Target, the glycosyl hydrolases family 2 sugar binding domain-containing protein of Roseimaritima multifibrata (possibly one domain of it): MMERPSQTHSIRLRGPWQRSAGARFCSESSQRVQLPQQCLPSQSDDAAVTSQDLSSGSGAADGWDHCYRRSFNCPTGLQGSDRVDLVVQAIDHLVAIRLNDAIVWQVPADAQAGDARGVRVPITEQLQPHNQLDLQLRLPSPALPCLTGSISLEIVSSLS

Starting binder, a 93-residue minibinder: SKLSFFVRLQKKGTRAFLKADKELVKKLEAKLAKSGLSESKRAEIVAERRAMHGNILANFLSDLTNLYNSGGSKEEADKLYDDMVAKMAKMIN

Computed backbone of the complex, before any changes:
Amino acid sequence: MMERPSQTHSIRLRGPWQRSAGARFCSESSQRVQLPQQCLPSQSDDAAVTSQDLSSGSGAADGWDHCYRRSFNCPTGLQGSDRVDLVVQAIDHLVAIRLNDAIVWQVPADAQAGDARGVRVPITEQLQPHNQLDLQLRLPSPALPCLTGSISLEIVSSLS
Amino acid sequence: SKLSFFVRLQKKGTRAFLKADKELVKKLEAKLAKSGLSESKRAEIVAERRAMHGNILANFLSDLTNLYNSGGSKEEADKLYDDMVAKMAKMIN
Repeated sequence: MMERPSQTHSIRLRGPWQRSAGARFCSESSQRVQLPQQCLPSQSDDAAVTSQDLSSGSGAADGWDHCYRRSFNCPTGLQGSDRVDLVVQAIDHLVAIRLNDAIVWQVPADAQAGDARGVRVPITEQLQPHNQLDLQLRLPSPALPCLTGSISLEIVSSLS
Repeated sequence: SKLSFFVRLQKKGTRAFLKADKELVKKLEAKLAKSGLSESKRAEIVAERRAMHGNILANFLSDLTNLYNSGGSKEEADKLYDDMVAKMAKMIN
């Protein structure tokens, strides 16, 4: 089997994002956040006590959702044979990714929350000149997600 | 230590939120039970209000973390906590 030469270029989607509570982004209640995030530690098993309190509540019984939104422009200089992947690494509790309001990745219905160590989504055919990326997270408690992982575009070009 | 103070305040804020959230849901459901609205519409209203309430906590936790990382004082952290409590109290009314 012959390996075809290729070149990969990565663009990190860091810096300011917007976050709002809920499964879908709400600009009216959003707050600017920097990703990747620096977070205070959880110093004890007080989460067990918090979980007891959550089990006595109702409402959003399946969890507490947060939506993170960032815009980006389509990378310049793409050729027709180029591939663009969205790569999300080390972001716990991810349940869905939307690009331009369309779901491009969704955790399987029977999957454990927080299992997504790495997600690679081919997005070449969905890119627009200006894009809106949404990450939907769902936590088991009303805590702030701690997004220390990476979100990037990987551009794979064939060398000729 | 300063880190320990911020971590305790983080936990205190979460506990205050959980107490307020129970009261919010209880009052809102009781009010909506007398409204004549469908079960589906009542659930929608409760979910929307709880999301707004949860955002108050999330903003507090985010601000507290940023304050610690920027070298903020315990007094500034207490102010953030007091502001969060005031916002939650307004939400219940």

The site spans target strand residues, including R19, A21, Q31, V33, W64 and H66, and loops, including Q37 to D46 and P142 to L144. The binder meets it with helices 1 and 2. All structures and changes in binding are predicted, not measured. Each round modifies the reference, the best design so far.

Round 1 changes A to K at position 58, and the predicted interaction is severely undermined. In helix 2, A58 only grazes target R19, H66 and L144, and the variant yields no reliable pose. A long, positive side chain probably fits poorly so near R19.

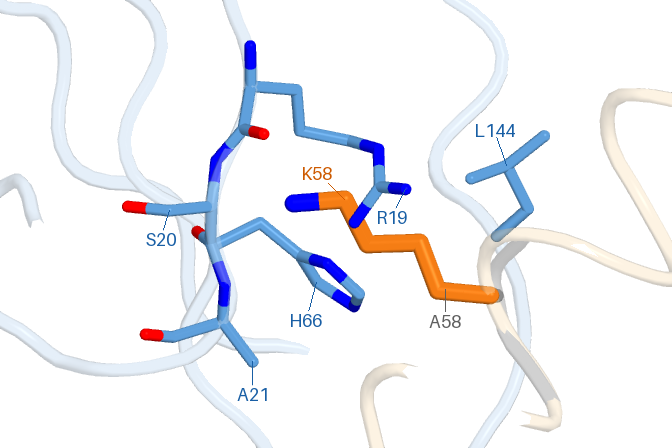
A to K at position 58, overlaid on the earlier pose near target R19, H66 and L144, with the old side chain gray, the new orange and the target blue. Here and below, any dashes link polar atoms that lie close in one sampled model; some don't hold up in repeat predictions, and the text doesn't count them.

Round 2 changes L to K at position 18 and S to Q at position 62, with a highly favorable predicted effect. In helix 1, K18 trades contacts with target T50, D53, L54 and P142 for a salt bridge to D46, which binder K11 loses. In helix 2, Q62 rests against target R19, Q31, V33 and L144, a surface serine hardly reaches. The pose shifts, and binder Q10 gains a hydrogen bond to the target P41 backbone. Both changes enter the reference, their shares unresolved.

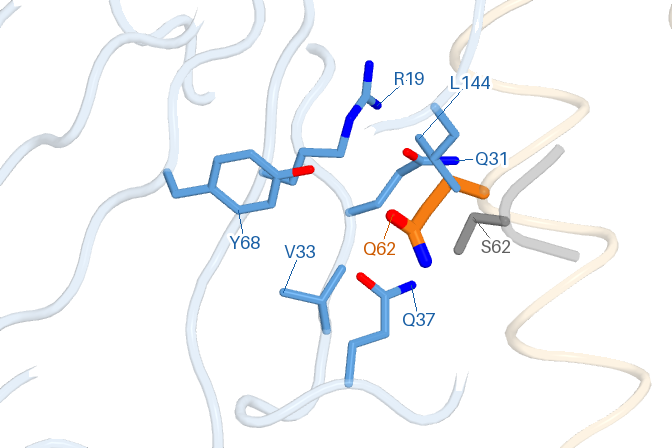
S to Q at position 62, with target R19, Q31, V33 and L144.

In round 3, bearing T to S at position 14 and K to A at position 18, the binder is predicted to bind about as strongly. Neither residue at 14 keeps a steady contact, while A18 gives up the D46 salt bridge and just brushes target L54. The bridge thus appears dispensable. The reference stands.

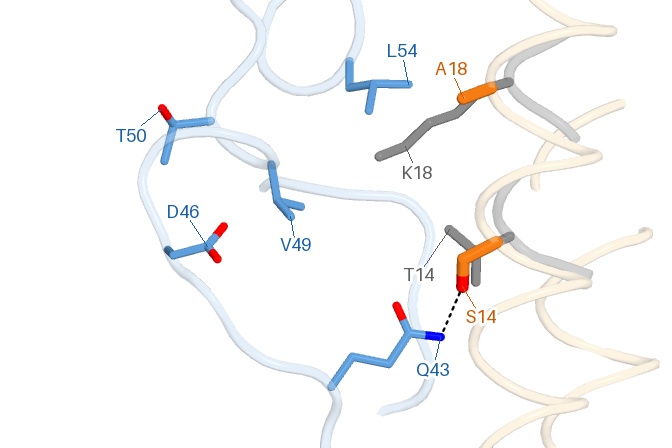
Changes at positions 14 and 18, with target D46 and L54.

In round 4, N to A at position 59 with L to I at position 64 amounts to a predicted loss. A59 retains a backbone hydrogen bond to target Q31 but cannot make asparagine's bond to R19. I64 largely withdraws from target L40, and binder Q10 loses its bond to P41. Either change could be responsible, and neither is kept.

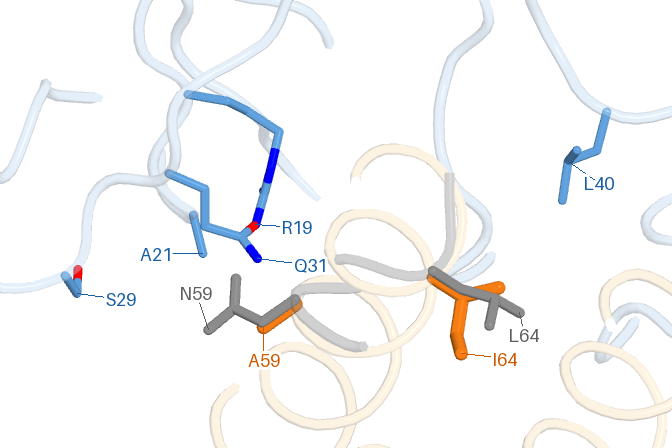
Changes at positions 59 and 64, with target R19, Q31 and L40.

Round 5 returns K to L at position 18, which is modelled as destabilizing for binding. Leucine replaces the D46 salt bridge with contact to target D53. Since alanine appears tolerated, the cost may come from a larger hydrophobic group among acidic residues more than from the missing bridge. K18 stays.

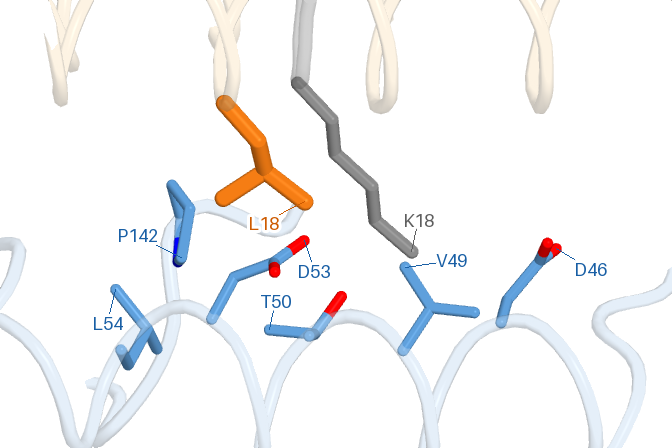
K to L at position 18, with target D46 and D53.

Round 6, E to D at position 29 with L to E at position 61, gives a binder expected to be far poorer than the reference. Position 29 has no steady contact either way. E61 still lies against target A143 and L144 and adds a hydrogen bond to the L144 backbone, while binder Q62 leaves R19. The new bond probably cannot repay placing a charge on a nonpolar patch. Both changes are dropped.

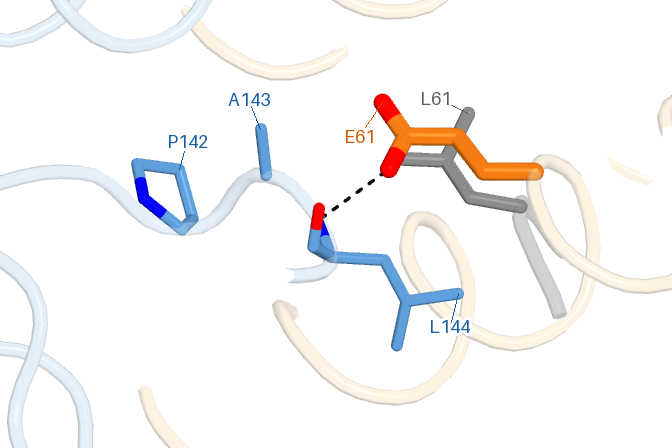
L to E at position 61, with target A143 and L144.

With D to E at position 21 and L to I at position 64 in round 7, the computed interaction is weakened. E21 loses the aspartate's contact with target L54. As in round 4, I64 recedes from target L40 and the Q10 bond disappears, suggesting that isoleucine's branching suits this spot poorly, although it is never tested alone. The reference is unchanged.

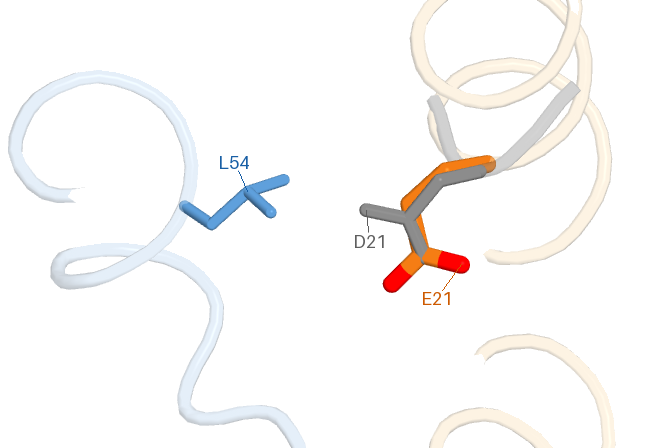
D to E at position 21, with target L54.

Round 8 changes N to G at position 55 and L to E at position 61, and the predicted effect is unfavorable. Glycine loses most of the contact with target A21, and E61 behaves as before. Binder F6 and A58 gain contacts, but Q10 loses its bond to target P41 and Q62 leaves R19. The contacts do not establish why the loss is smaller than in round 6. The pair is discarded.

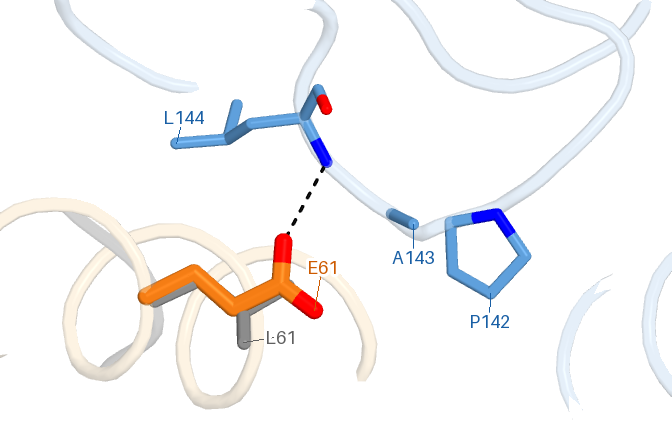
L to E at position 61, with target P142, A143 and L144.

In round 9, carrying K to H at position 18 and Q to V at position 62, the binder is predicted to bind much less strongly. H18 exchanges the salt bridge for contact with target L54. V62 no longer reaches target V33, and binder L61 comes off A143. Valine's shorter reach is a plausible cause, but histidine may contribute. Neither is retained.

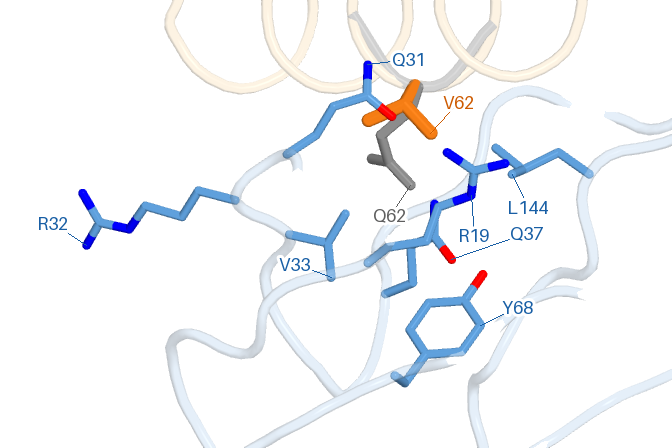
Q to V at position 62, with target R19, Q31, V33 and L144.

In round 10, L to V at position 61 emerges as a large predicted loss. Valine leaves target A143 and L144 for Q43, and the pose shifts, breaking the bond from binder Q10 to P41 and the backbone bond from N59 to Q31. Taken with the glutamate variants, this suggests that the position needs both leucine's length and its nonpolar character. L61 stays.

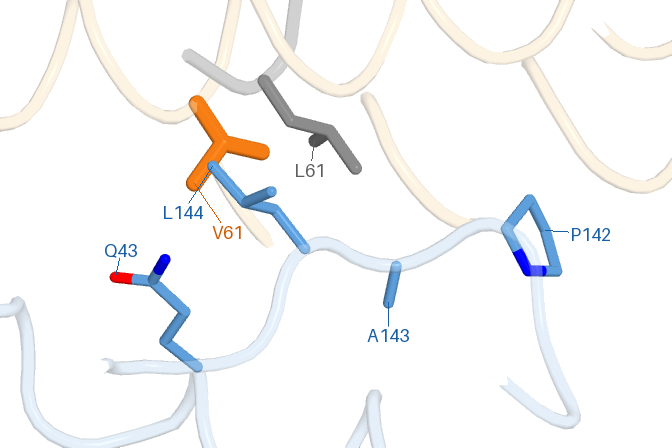
L to V at position 61, with target Q43, A143 and L144.

Round 11 changes V to K at position 7, and the computed verdict is destabilizing. Valine sits against target P41, whereas lysine only skims L40, P41 and S42. Binder Q10 and L64 also lose their holds on P41 and L40, respectively. A compact nonpolar group seems to seat this loop better, and V7 remains.

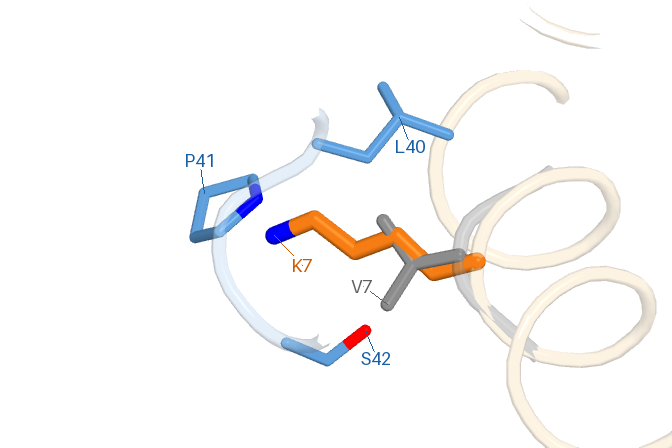
V to K at position 7, with target L40, P41 and S42.

Round 12, Q to R at position 10, gives a binder predicted to be poorer than the reference. Arginine keeps the hydrogen bond to target P41 and adds a salt bridge to D46, but abandons L40. Binder V7 loses P41 and Q62 loses R19. The added charge pair apparently does not offset the lost packing, and Q10 is kept.

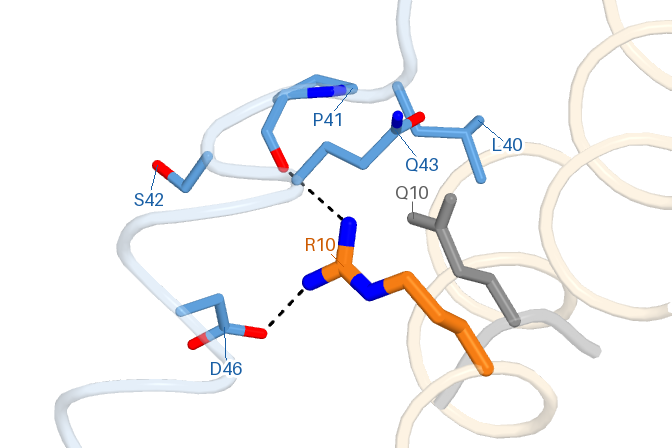
Q to R at position 10, with target L40, P41 and D46.

Following N to L at position 55 and L to K at position 57 in round 13, the modelled interaction is badly undermined. In the reference, N55 contacts target A21 and L57 contacts P142. The variant has no dependable pose, so the cause is uncertain, though a charge against the proline ring may be costly. Neither change advances.

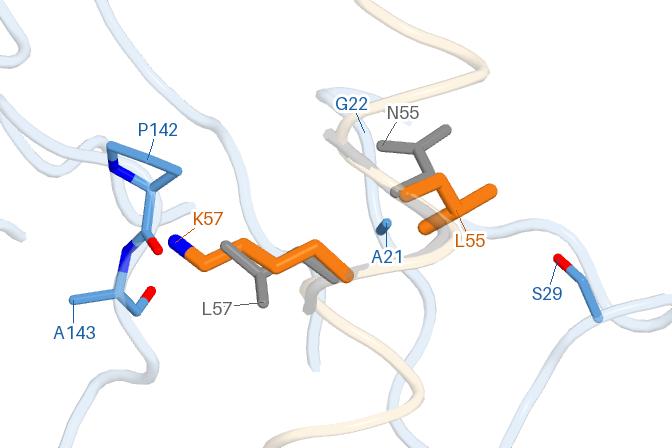
Changes at positions 55 and 57, overlaid on the earlier pose near target A21 and P142.

Round 14 changes R to K at position 50, with an unfavorable predicted effect. In helix 2, arginine lies against target L54 and hydrogen bonds to its backbone, whereas lysine contacts G59 instead. Charge is conserved, so arginine's reach and hydrogen bonding probably matter in this pose. R50 stays.

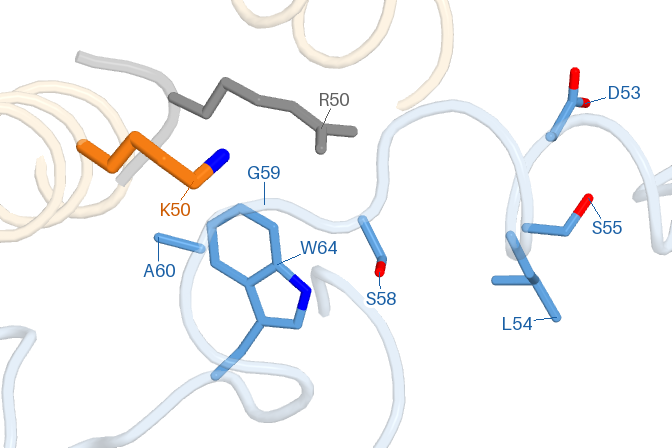
R to K at position 50, with target L54 and G59.

In round 15, bearing A to R at position 43 and Y to M at position 68, the binder is predicted to bind more strongly. A43 grazes target S58, and R43 has no steady contact. M68 covers target L40 as tyrosine does, and binder K11 gains contact with D46. Flexible methionine may fit L40 better, but the contacts do not clearly explain the gain or assign it. Both changes join the reference.

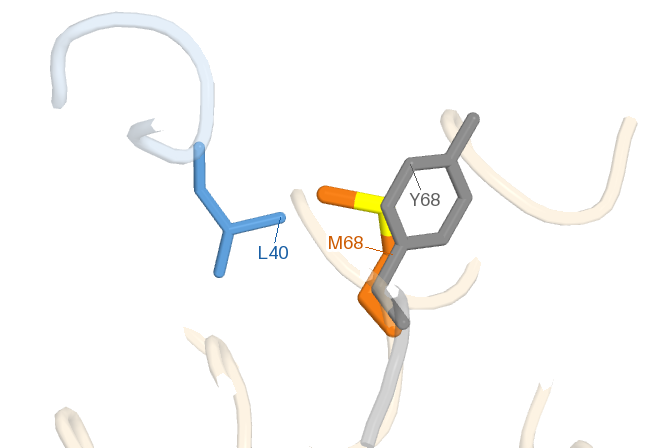
Y to M at position 68, with target L40.

In round 16, F to D at position 17 with L to I at position 57 represents a large predicted loss. F17 and L57 flank target P142 from the two helices, and the variant finds no trustworthy pose. Replacing an aromatic ring with a charge beside proline is a likely cause, although the reshaping at 57 may also count. Both changes are rejected.

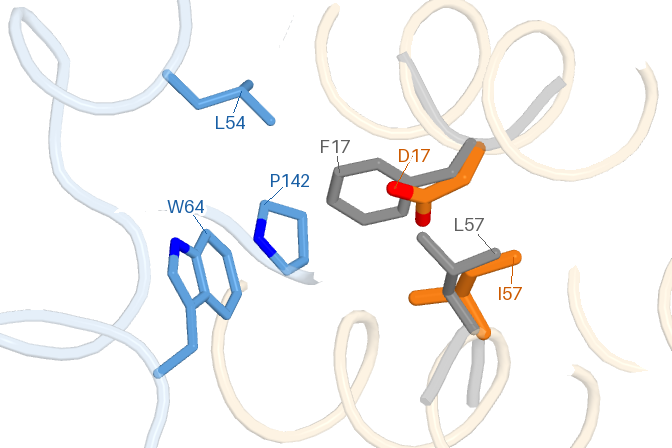
Changes at positions 17 and 57, overlaid on the earlier pose near target W64 and P142.

Round 17 changes G to L at position 54, which is computed to stabilize binding. Glycine scarcely meets target W64 and P142, while leucine nestles against both and against A21 and H66, apparently filling a vacant, largely nonpolar space. The pose shifts: binder K18 reaches P142, D21 reaches W64, and N55 bonds to the A21 backbone. Backbone bonds involving binder N59 and N66 are lost, as is the contact of Q62 with R19. The change is kept.

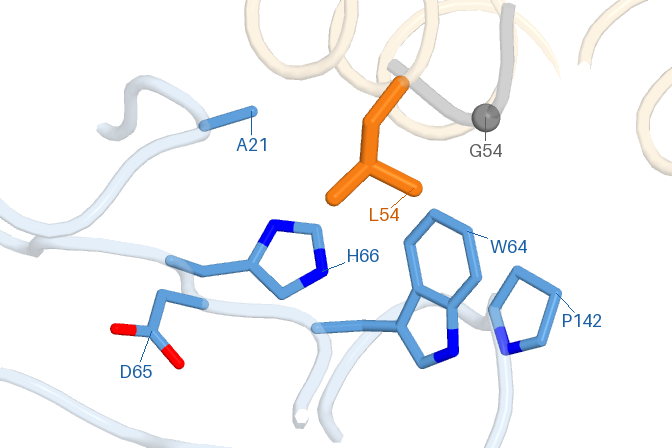
G to L at position 54, with target A21, W64, H66 and P142.

This design is the best overall, with a confidently modelled interface and predicted binding far better than the start. It carries K18, R43, L54, Q62 and M68.

Final binder: SKLSFFVRLQKKGTRAFKKADKELVKKLEAKLAKSGLSESKRREIVAERRAMHLNILANFLQDLTNLMNSGGSKEEADKLYDDMVAKMAKMIN

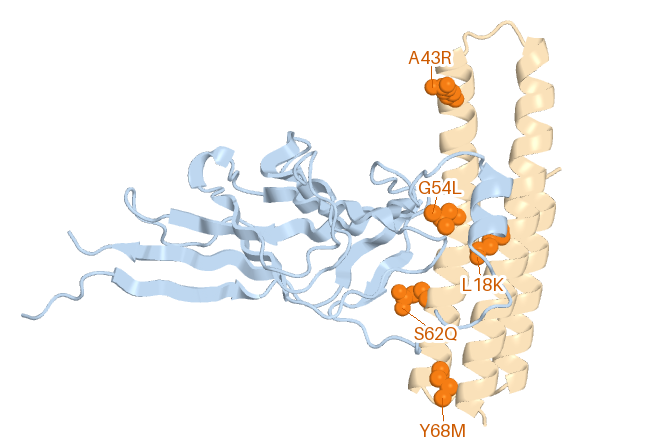
The final complex, with the target pale blue, the binder pale orange and the changed side chains as orange spheres.

The predictions favor nonpolar coverage of two regions. Around target W64 and P142 to L144, the binder uses F17 and leucines at 54, 57 and 61. At target L40 and P41, it uses V7, L64 and M68, with Q10 bonding to the backbone. The strands appear to suit neutral polar side chains: N55 bonds to the backbone of target A21 and S29, N59 to R19, and Q62 to Q37 while reaching V33. Small alanine is preferred to lysine at 58, arginine to lysine at 50, and lysine to leucine at 18. The predictions argue against charges on the nonpolar patches, valine or isoleucine in place of interface leucines, and trading packing for an extra hydrogen bond or salt bridge.